Scientist: The target is a HIT domain-containing protein from Alphaproteobacteria, and the binder is a minibinder of 87 residues.
Target sequence: MDRRLLDVSYPVVELETAVVRLWRDFTHPGRALLIPLAEVREIHDLEAEDYFLLMAELRRLSRVLARLYQADKMNLACFGNQVPWLHWHVIPRRRDDAQWPLSVWEELPDPSPVDDEVLAEHAERLHWALLDDDGEMS
Starting binder sequence: MTAKERVVDSFHQALLAAKWEIAGRRRRISPEQQARELAEAFQRLFGEALAEARRARLSPRETEELIEEAKEIYESAWDLLMFPGQV

Computed backbone of the complex, before any changes:
């Protein structure tokens, strides 16, 4: 896995087709990365089965984060200009957040990193919430 | 964890902490100054890591691996500092 992805984030859990990591800068608490286990560059480089499983995991992560962080909106983005390996940003947004209604990439604020104790608490809650959602029949 | 892994991890965490401290002043210091401060932090922390490697009696092969990992860690930290928000 690209070291830059590891260095900006904190581990949460490995799902069937991807890992989930929390972004260390808490300007938008609950911002997460979904990183496929398959090291591909583009979404169209995934085998069809991996693509469908990944999209299901993306949907589940978005739903869980929206609940945990009481999001007014979810922002989902996939770029790759700096880190070319396929990964999603999954970002809970609130109307009172620092950058509303702009994207998190516009007018970057000073960073607000949190220590590992805070990250571990949030990671544990997210991990448990993902397990609970996986067990829910809807 | 092996002794080499502990030395690399300690170096890694310390360098990332330095990067975050520099980034918190991003608007107050030039990109040139930011890069200079990270390089200075790297030089100090890398020297400390090599001293620890000697105390732990790492083999020449393990020390070579440590050096390569430290360079990769520095390059990553530099890229993240110089191109913020671009991940």
């Amino acid at each position: 896995m690209d070291r830059r992805l590891l260095d900006v984030s904190y581990p949460v859990v490995e799902l069937e087709t991807a890992v989930v990591r929390l972004w260390r800068d808490f300007t938008h608490p609950g911002r997460a990365l979904l990183i496929p286990l398959a090291e591909v560059r583009e979404i169209h480089d995934l085998e069809a089965e991996d693509y469908f499983l990944l999209m299901a995991e993306l949907r589940r992560l978005s739903r869980v984060l929206a609940r945990l962080y009481q999001a007014d909106k979810m922002n989902l983005a996939c770029f790759g200009n700096q880190v070319p390996w396929l990964h999603w940003h999954v970002i809970p947004r609130r109307r009172d957040d620092a950058q509303w209604p702009l994207s998190v990439w516009e007018e970057l604020p000073d960073p607000s990193p949190v220590d590992d104790e805070v990250l571990a608490e949030h990671a544990e809650r997210l991990h448990w919430a993902l397990l609970d959602d996986d067990g829910e029949m809807s | 964890m092996t002794a080499k892994e502990r030395v690399v991890d300690s170096f890694h965490q310390a360098l990332l902490a330095a990067k975050w401290e520099i980034a918190g002043r991003r608007r107050r210091i030039s990109p040139e100054q930011q890069a200079r401060e990270l390089a200075e932090a790297f030089q100090r922390l890398f020297g400390e890591a090599l001293a620890e490697a000697r105390r732990a009696r790492l083999s020449p092969r393990e020390t070579e691996e440590l050096i390569e990992e430290a360079k990769e860690i520095y390059e990553s930290a530099w890229d993240l500092l110089m191109f913020p928000g671009q991940v």
Everything discussed here, structures and effects on binding alike, is computed by a structure prediction model, and no experiment has confirmed any of it. The first swap is Arg27Ser, in the binder's helix 1. The starting design is the incumbent, and its Arg27 forms a salt bridge with the target's Asp110, packs against Pro109, and uses its side chain to hydrogen-bond the backbone of Leu108. What does serine do there?

Colleague: Predicted binding is improved, so Ser27 is carried forward. The salt bridge goes, but Ser27 hydrogen-bonds Asp110 through both its side chain and its backbone. Nearby, the binder's Trp20 adds contacts with target Arg24 and Asp25, and Ala23 now packs on Pro111. A likely reason is size: the smaller side chain may let this stretch of helix sit closer to the target.

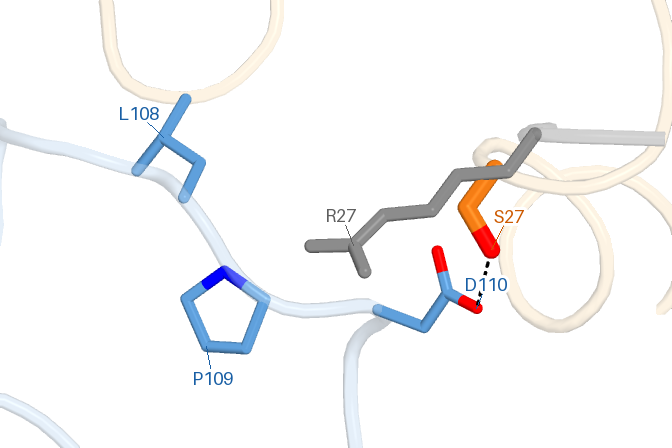
Close-up of Arg27Ser with target residues Leu108, Pro109 and Asp110; the old side chain is gray, the new one orange and the target's residues blue. Each close-up shows one of several predicted models, with close polar atoms joined by dashes; the description keeps to bonds found in a majority of the models.

Scientist: With Ser27 in the incumbent, the next variant is Leu16Lys, earlier on helix 1. Leu16 packs on the target's Asp7, which sits in a helix. Lysine would put a positive charge beside that acid. Does it help?

Colleague: No, this variant is predicted to bind more weakly, and Leu16 stays. Lys16 still packs on Asp7, but no salt bridge appears, and its charge lies close to the target's Arg24. Repulsion between those two positive groups may be part of the cost.

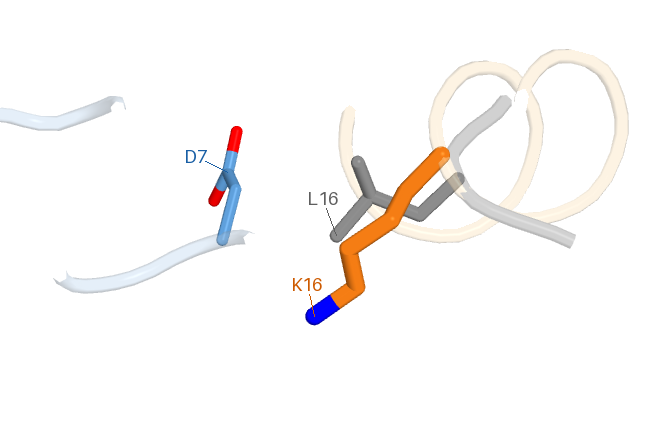
Close-up of Leu16Lys with target residue Asp7.

Scientist: Next is Arg26Tyr, also on helix 1. In the incumbent, Arg26 makes only marginal contact with target loop residues Pro109, Asp110 and Pro111. Could an aromatic ring do more?

Colleague: The swap is predicted to be harmful, so Arg26 is kept. Tyr26 has just a faint contact with Asp110. Tyrosine lacks arginine's positive charge, which probably suits the surroundings of an acidic residue even without a close contact.

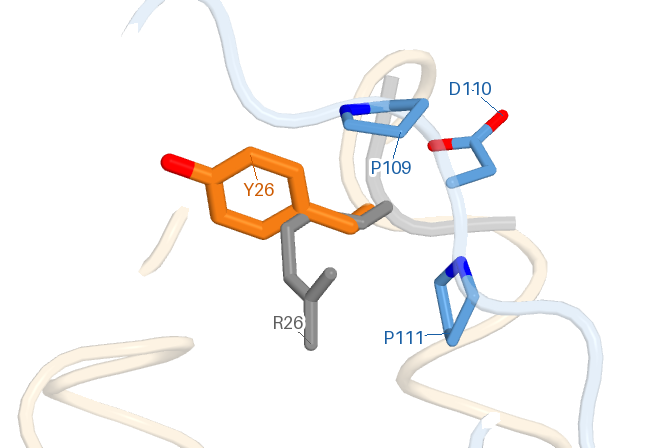
Close-up of Arg26Tyr with target residues Pro109, Asp110 and Pro111.

Scientist: What about His12Arg? His12, near the start of helix 1, hydrogen-bonds the target's Asp7, and arginine could in principle pair with that acid.

Colleague: Predicted binding is reduced, and the incumbent stands. Arg12 loses the hydrogen bond to Asp7 and ends up near the target's Arg3, a residue of like charge. The binder's Ser76 picks up a hydrogen bond to Asp7, but that doesn't make up the difference. Charge repulsion with Arg3 is the plausible cause.

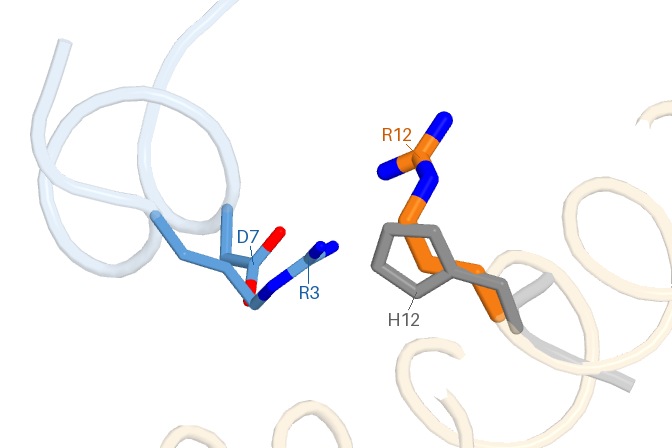
Close-up of His12Arg with target residues Arg3 and Asp7.

Scientist: Ser76 itself is changed next, to phenylalanine: Ser76Phe. It sits on helix 3 and packs on the target's Arg3.

Colleague: This variant is predicted to bind far more weakly, so Ser76 remains. The model can't settle on a reliable placement for the complex, which leaves no contacts to interpret. One guess is that a large, greasy ring is a poor fit for a spot facing a charged arginine.

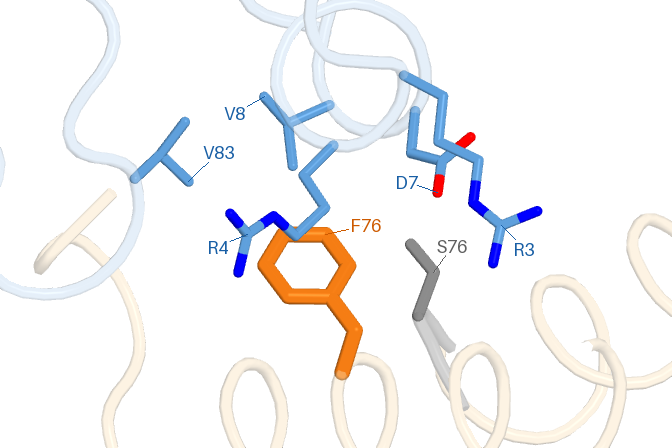
Close-up of Ser76Phe with target residues Arg3, Arg4, Asp7, Val8 and Val83.

Scientist: Gly24Glu comes next. Gly24 is on helix 1, with only slight contact to target residues Asp110 and Pro111.

Colleague: Predicted binding is essentially unchanged, and the glutamate isn't carried forward. Glu24 reaches over to pack on the target's Pro113, while the binder's Asp79 gains a hydrogen bond from its backbone to Gln82. Those additions bring no visible benefit, perhaps because a negative side chain gains little near the acidic Asp110.

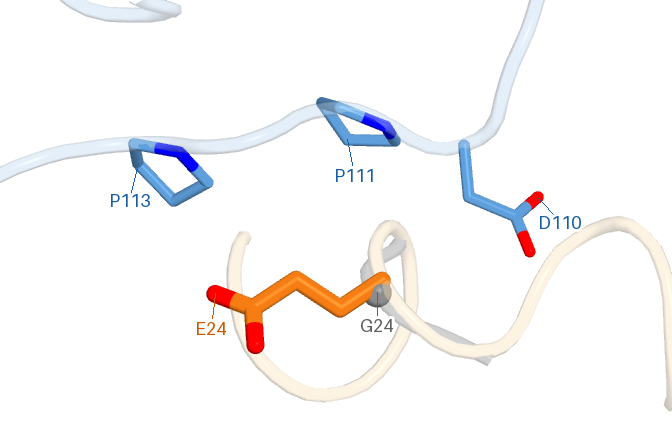
Close-up of Gly24Glu with target residues Asp110, Pro111 and Pro113.

Scientist: And a much smaller change at the same place, Gly24Ser, starting from that same slight contact with Asp110 and Pro111?

Colleague: Also predicted to be harmless, with no gain to justify keeping it. Ser24 touches the same two residues just as lightly as glycine does. The position seems to lie at the margin of the interface, where a small polar group changes little.

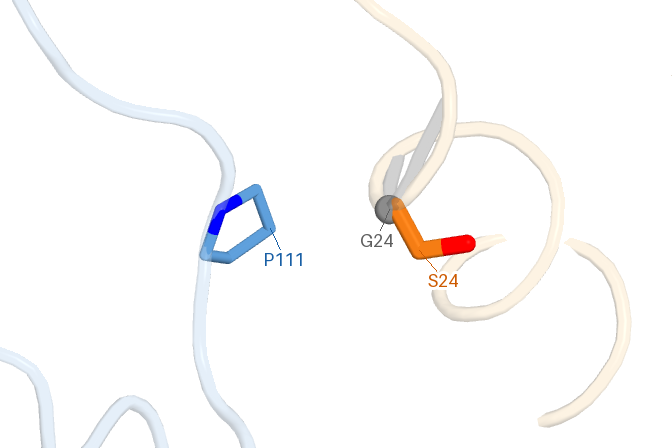
Close-up of Gly24Ser with target residue Pro111.

Scientist: Back to Leu16, which packs on the target's Asp7. The swap is Leu16Tyr, which keeps a ring for packing and adds a hydroxyl.

Colleague: Predicted binding is much weaker, and leucine stays. This is surprising on contacts alone, since Tyr16 both packs on Asp7 and hydrogen-bonds it, and Ser76 gains a hydrogen bond to Asp7 too. The one listed loss is Trp20's packing on Asp25. The contacts don't really explain so large a drop, though tyrosine's extra bulk may be hard to accommodate.

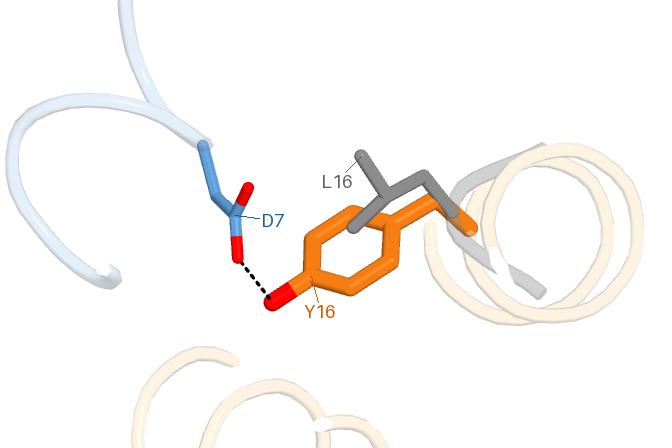
Close-up of Leu16Tyr with target residue Asp7.

Scientist: Arg26 returns as well, this time as Arg26Phe. The arginine still makes only light contact with Pro109, Asp110 and Pro111.

Colleague: The predicted effect is strongly harmful, so the incumbent keeps Arg26. Phe26 brushes the same three residues plus Leu108, without packing firmly on any. Elsewhere, Ala23 loses its packing on Pro111, and the binder's Glu72 loses its salt bridge with Arg3. As with tyrosine, the missing positive charge near Asp110 is a reasonable suspect.

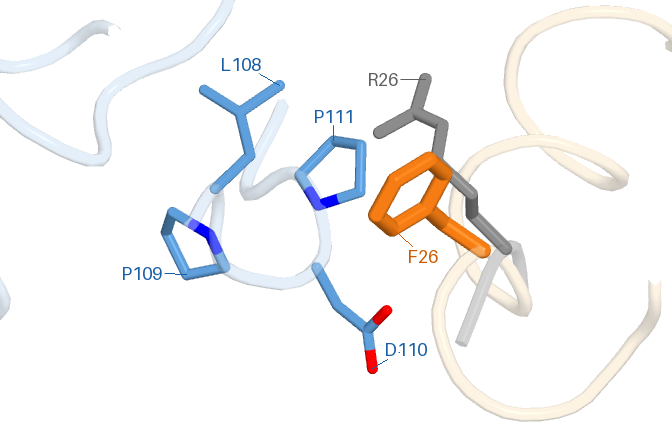
Close-up of Arg26Phe with target residues Leu108, Pro109, Asp110 and Pro111.

Scientist: Ala23Val adds only a little bulk. Ala23 is on helix 1 and packs on the target's Pro111. Does a bigger hydrophobic side chain pack better?

Colleague: Far from it: predicted binding is greatly reduced, and alanine is retained. Val23 still packs on Pro111, but Trp20 loses its own contact with that proline, Ser27's backbone loses its hydrogen bond to Asp110, and the Glu72 salt bridge with Arg3 disappears. The extra size probably crowds a tight spot and disturbs its neighbors.

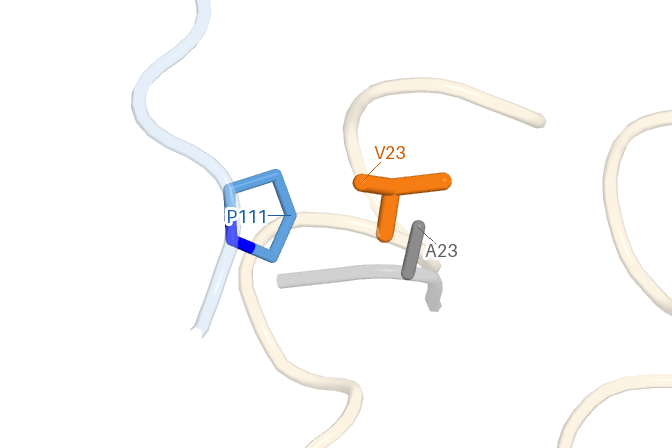
Close-up of Ala23Val with target residue Pro111.

Scientist: Then Trp20Asp, in the middle of helix 1. Trp20 packs on four target residues: Arg24, Asp25, Pro111 and Pro113.

Colleague: This variant is predicted to bind far more weakly, and the tryptophan stays. Asp20 holds no lasting contact with the target. Ala23's packing on Pro111 and Ser27's backbone hydrogen bond to Asp110 are lost as well. A small, charged side chain can't replace a broad aromatic surface against prolines, which likely accounts for much of the damage.

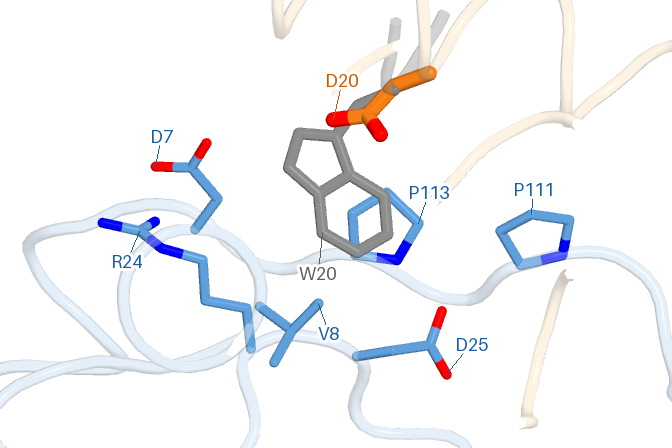
Close-up of Trp20Asp with target residues Asp7, Val8, Arg24, Asp25, Pro111 and Pro113.

Scientist: His12 gets a milder change, His12Asn. Asparagine is polar and uncharged, so it might preserve the hydrogen bond to Asp7.

Colleague: It doesn't, and predicted binding is weaker, so His12 is kept. Asn12 only grazes Arg3 and Asp7. Ser76 gains a hydrogen bond to Asp7, while Glu72 loses its salt bridge with Arg3. Asparagine is smaller than histidine, and may simply fall short of Asp7.

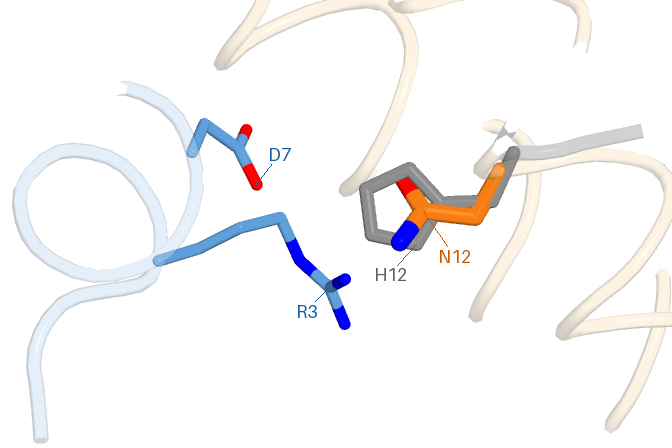
Close-up of His12Asn with target residues Arg3 and Asp7.

Scientist: On helix 3, Ile73 packs on the target's Arg3. What does the larger aromatic in Ile73Trp do?

Colleague: It is predicted to bind more weakly, and isoleucine stays. Trp73 has only a glancing contact with Arg3. There are gains elsewhere, as Trp20 packs on Val8 and Arg26 forms a salt bridge with Asp110. Against them, Ala23 loses Pro111, and both Glu72 and Ser76 lose their contacts with Arg3. Tryptophan is probably too big for this position.

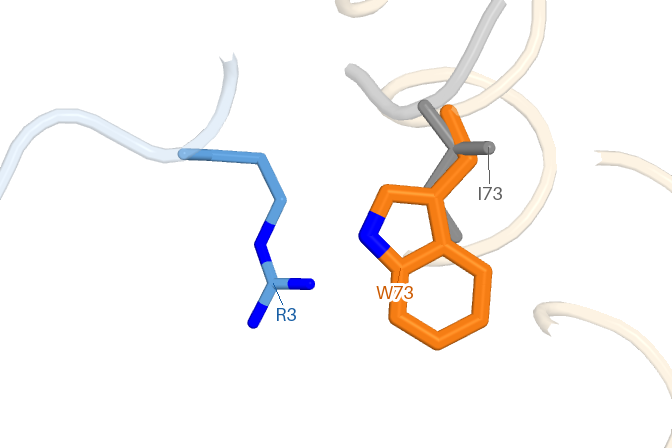
Close-up of Ile73Trp with target residue Arg3.

Scientist: Now the loop at the binder's C-terminal end, with Gln86Phe. Gln86 packs on the target's Gln82 and does little else.

Colleague: Predicted binding is improved, and Phe86 joins Ser27 in the incumbent. The ring packs on Arg4, Leu5, Val8, Trp23, Val83, His87 and His89, while the residue's backbone hydrogen-bonds Gln82 and His89. Next door, Val87 gains backbone-to-backbone hydrogen bonds with Asn81 and Gln82. An aromatic side chain suits a pocket lined largely by hydrophobic and aromatic residues, which glutamine would use poorly.

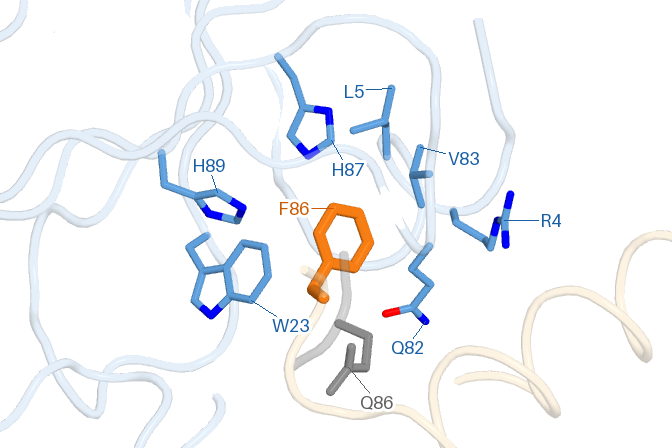
Close-up of Gln86Phe with target residues Arg4, Leu5, Trp23, Gln82, Val83, His87 and His89.

Scientist: With Phe86 in place, Arg25Ile is next. Arg25, on helix 1, has no more than a slight contact with the target's Asp110.

Colleague: Predicted binding is reduced, and arginine stays. Ile25 makes the same slight contact, and the listed change is distant: Val87 loses its backbone hydrogen bond with Asn81. Losing a positive charge in the neighborhood of Asp110 may matter, but the contacts offer only thin support.

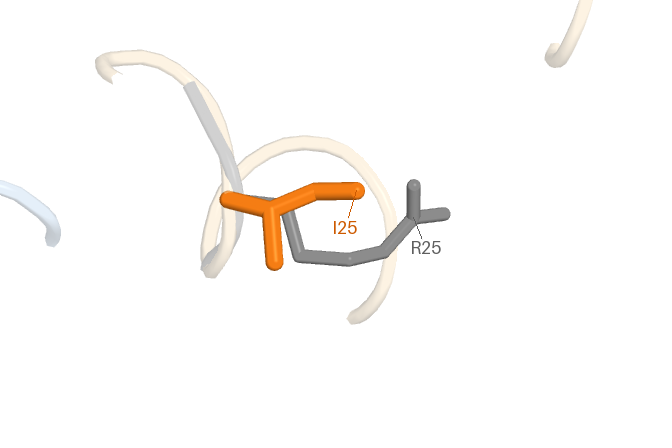
Close-up of Arg25Ile, with no target residue close enough to be drawn.

Scientist: Phe46Leu is on helix 2, where Phe46 has no steady contact with the target at all. Does it register?

Colleague: Predicted binding is about the same, so the incumbent is left as it is. Leu46 doesn't contact the target either. Exchanging one hydrophobic residue for another away from the interface would be expected to matter little.

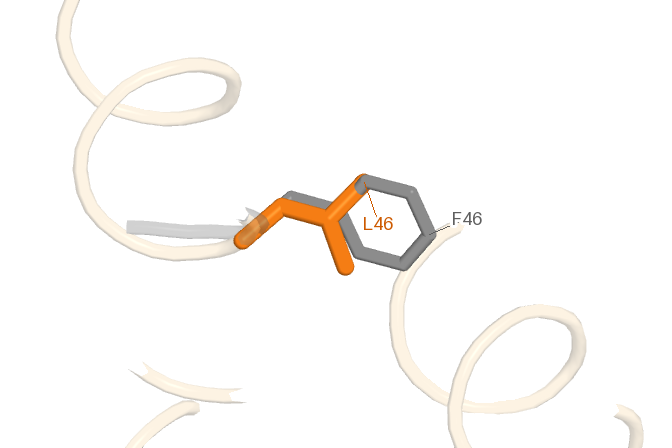
Close-up of Phe46Leu, with no target residue close enough to be drawn.

Scientist: Ala23 comes up again, as Ala23Arg. The alanine packs on Pro111, and a long charged side chain might reach further.

Colleague: The swap is predicted to be severely harmful, and Ala23 remains. Arg23 does pack on Pro111, but Ser27's backbone hydrogen bond to Asp110 is lost, as it is with valine here. Both results fit a position with little room for anything larger than alanine.

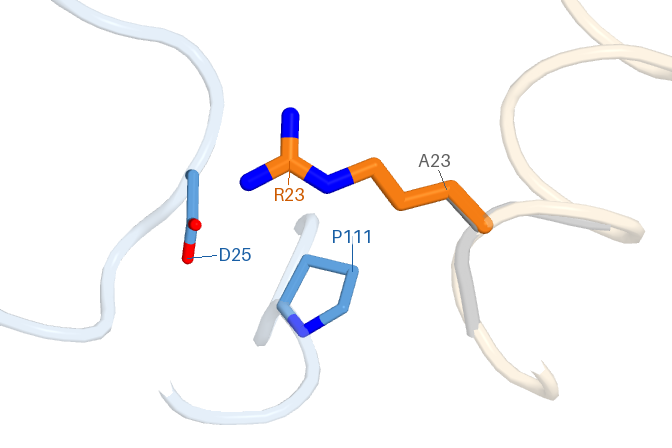
Close-up of Ala23Arg with target residues Asp25 and Pro111.

Scientist: Ser76 is also revisited, with Ser76Asp. In the incumbent, Ser76 packs on Arg3 and hydrogen-bonds Asp7, so an acid gains one possible partner and faces another acid.

Colleague: It is predicted to bind more tightly, and Asp76 is carried forward with Ser27 and Phe86. Asp76 forms a salt bridge with Arg3 and packs on both Arg3 and Arg4, while His12 now packs on Arg3 as well. The hydrogen bond to Asp7 is gone. Opposite charge is the likely advantage, with two arginines close by.

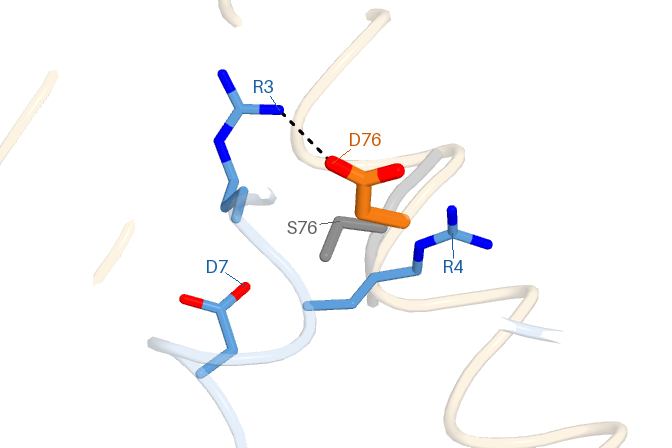
Close-up of Ser76Asp with target residues Arg3, Arg4 and Asp7.

Scientist: Arg26Ile is the next variant. In this incumbent, Arg26 is better engaged, its side chain hydrogen-bonding the backbone of Leu108 and Pro109.

Colleague: Predicted binding is weaker, so Arg26 is retained. Ile26 packs on Asp110 but can't make those hydrogen bonds. Ala23 also loses its packing on Pro111, and Asp76 its packing on Arg3. A hydrophobic side chain gives up both the polar contacts and the charge that suit this acidic, polar loop.

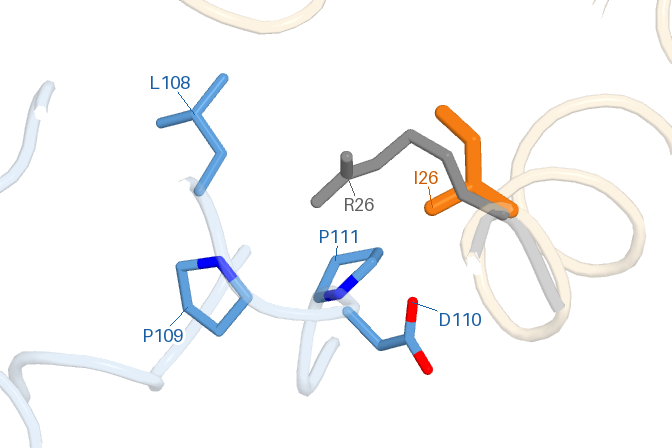
Close-up of Arg26Ile with target residues Leu108, Pro109, Asp110 and Pro111.

Scientist: Which design stands as the best overall, and what does this target want from a binder?

Colleague: The best is the starting design with Arg27Ser + Gln86Phe + Ser76Asp, and its predicted binding is far stronger than the start's.
Final binder sequence: MTAKERVVDSFHQALLAAKWEIAGRRSRISPEQQARELAEAFQRLFGEALAEARRARLSPRETEELIEEAKEIYEDAWDLLMFPGFV

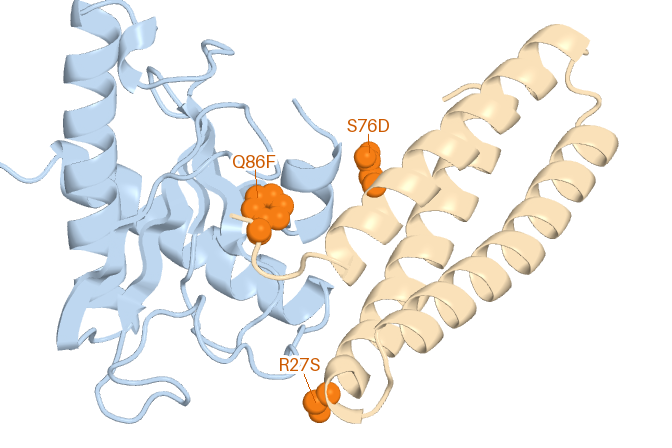
The whole final complex, with the target pale blue, the binder pale orange, and the side chains that differ from the start shown as orange spheres.

The predictions favor a binder that matches three parts of this surface. Around the target's Arg3, Arg4 and Asp7, helix 3 does best with acids: Asp76 and Asp79 both form salt bridges there, as does Glu72, while phenylalanine at 76 is strongly disfavored. Ile73 is preferred to tryptophan. On helix 1, His12 is favored for its hydrogen bond to Asp7 over arginine or asparagine, and Leu16 over lysine or tyrosine, although the contacts explain that second preference poorly.

Along the loop from Leu108 to Pro113, Trp20 supplies a broad aromatic surface for the prolines, and aspartate can't stand in for it. Ala23 should stay small, since valine and arginine both cost a great deal. Ser27 is favored over arginine, even though a salt bridge is given up. Arg26 should stay, as tyrosine, phenylalanine and isoleucine all do worse, and Arg25 is favored over isoleucine for less certain reasons. Position 24 tolerates serine or glutamate without benefit.

The third part is the pocket lined by Leu5, Val8, Trp23, Val83 and His89, where an aromatic residue at 86 is favored over glutamine, with the loop's backbone hydrogen bonds to Gln82 alongside. What to avoid, then, is bulk at 23, positive charge at 12 or 16, and the loss of positive charge at 26. More contacts alone are no guarantee, as Leu16Tyr shows.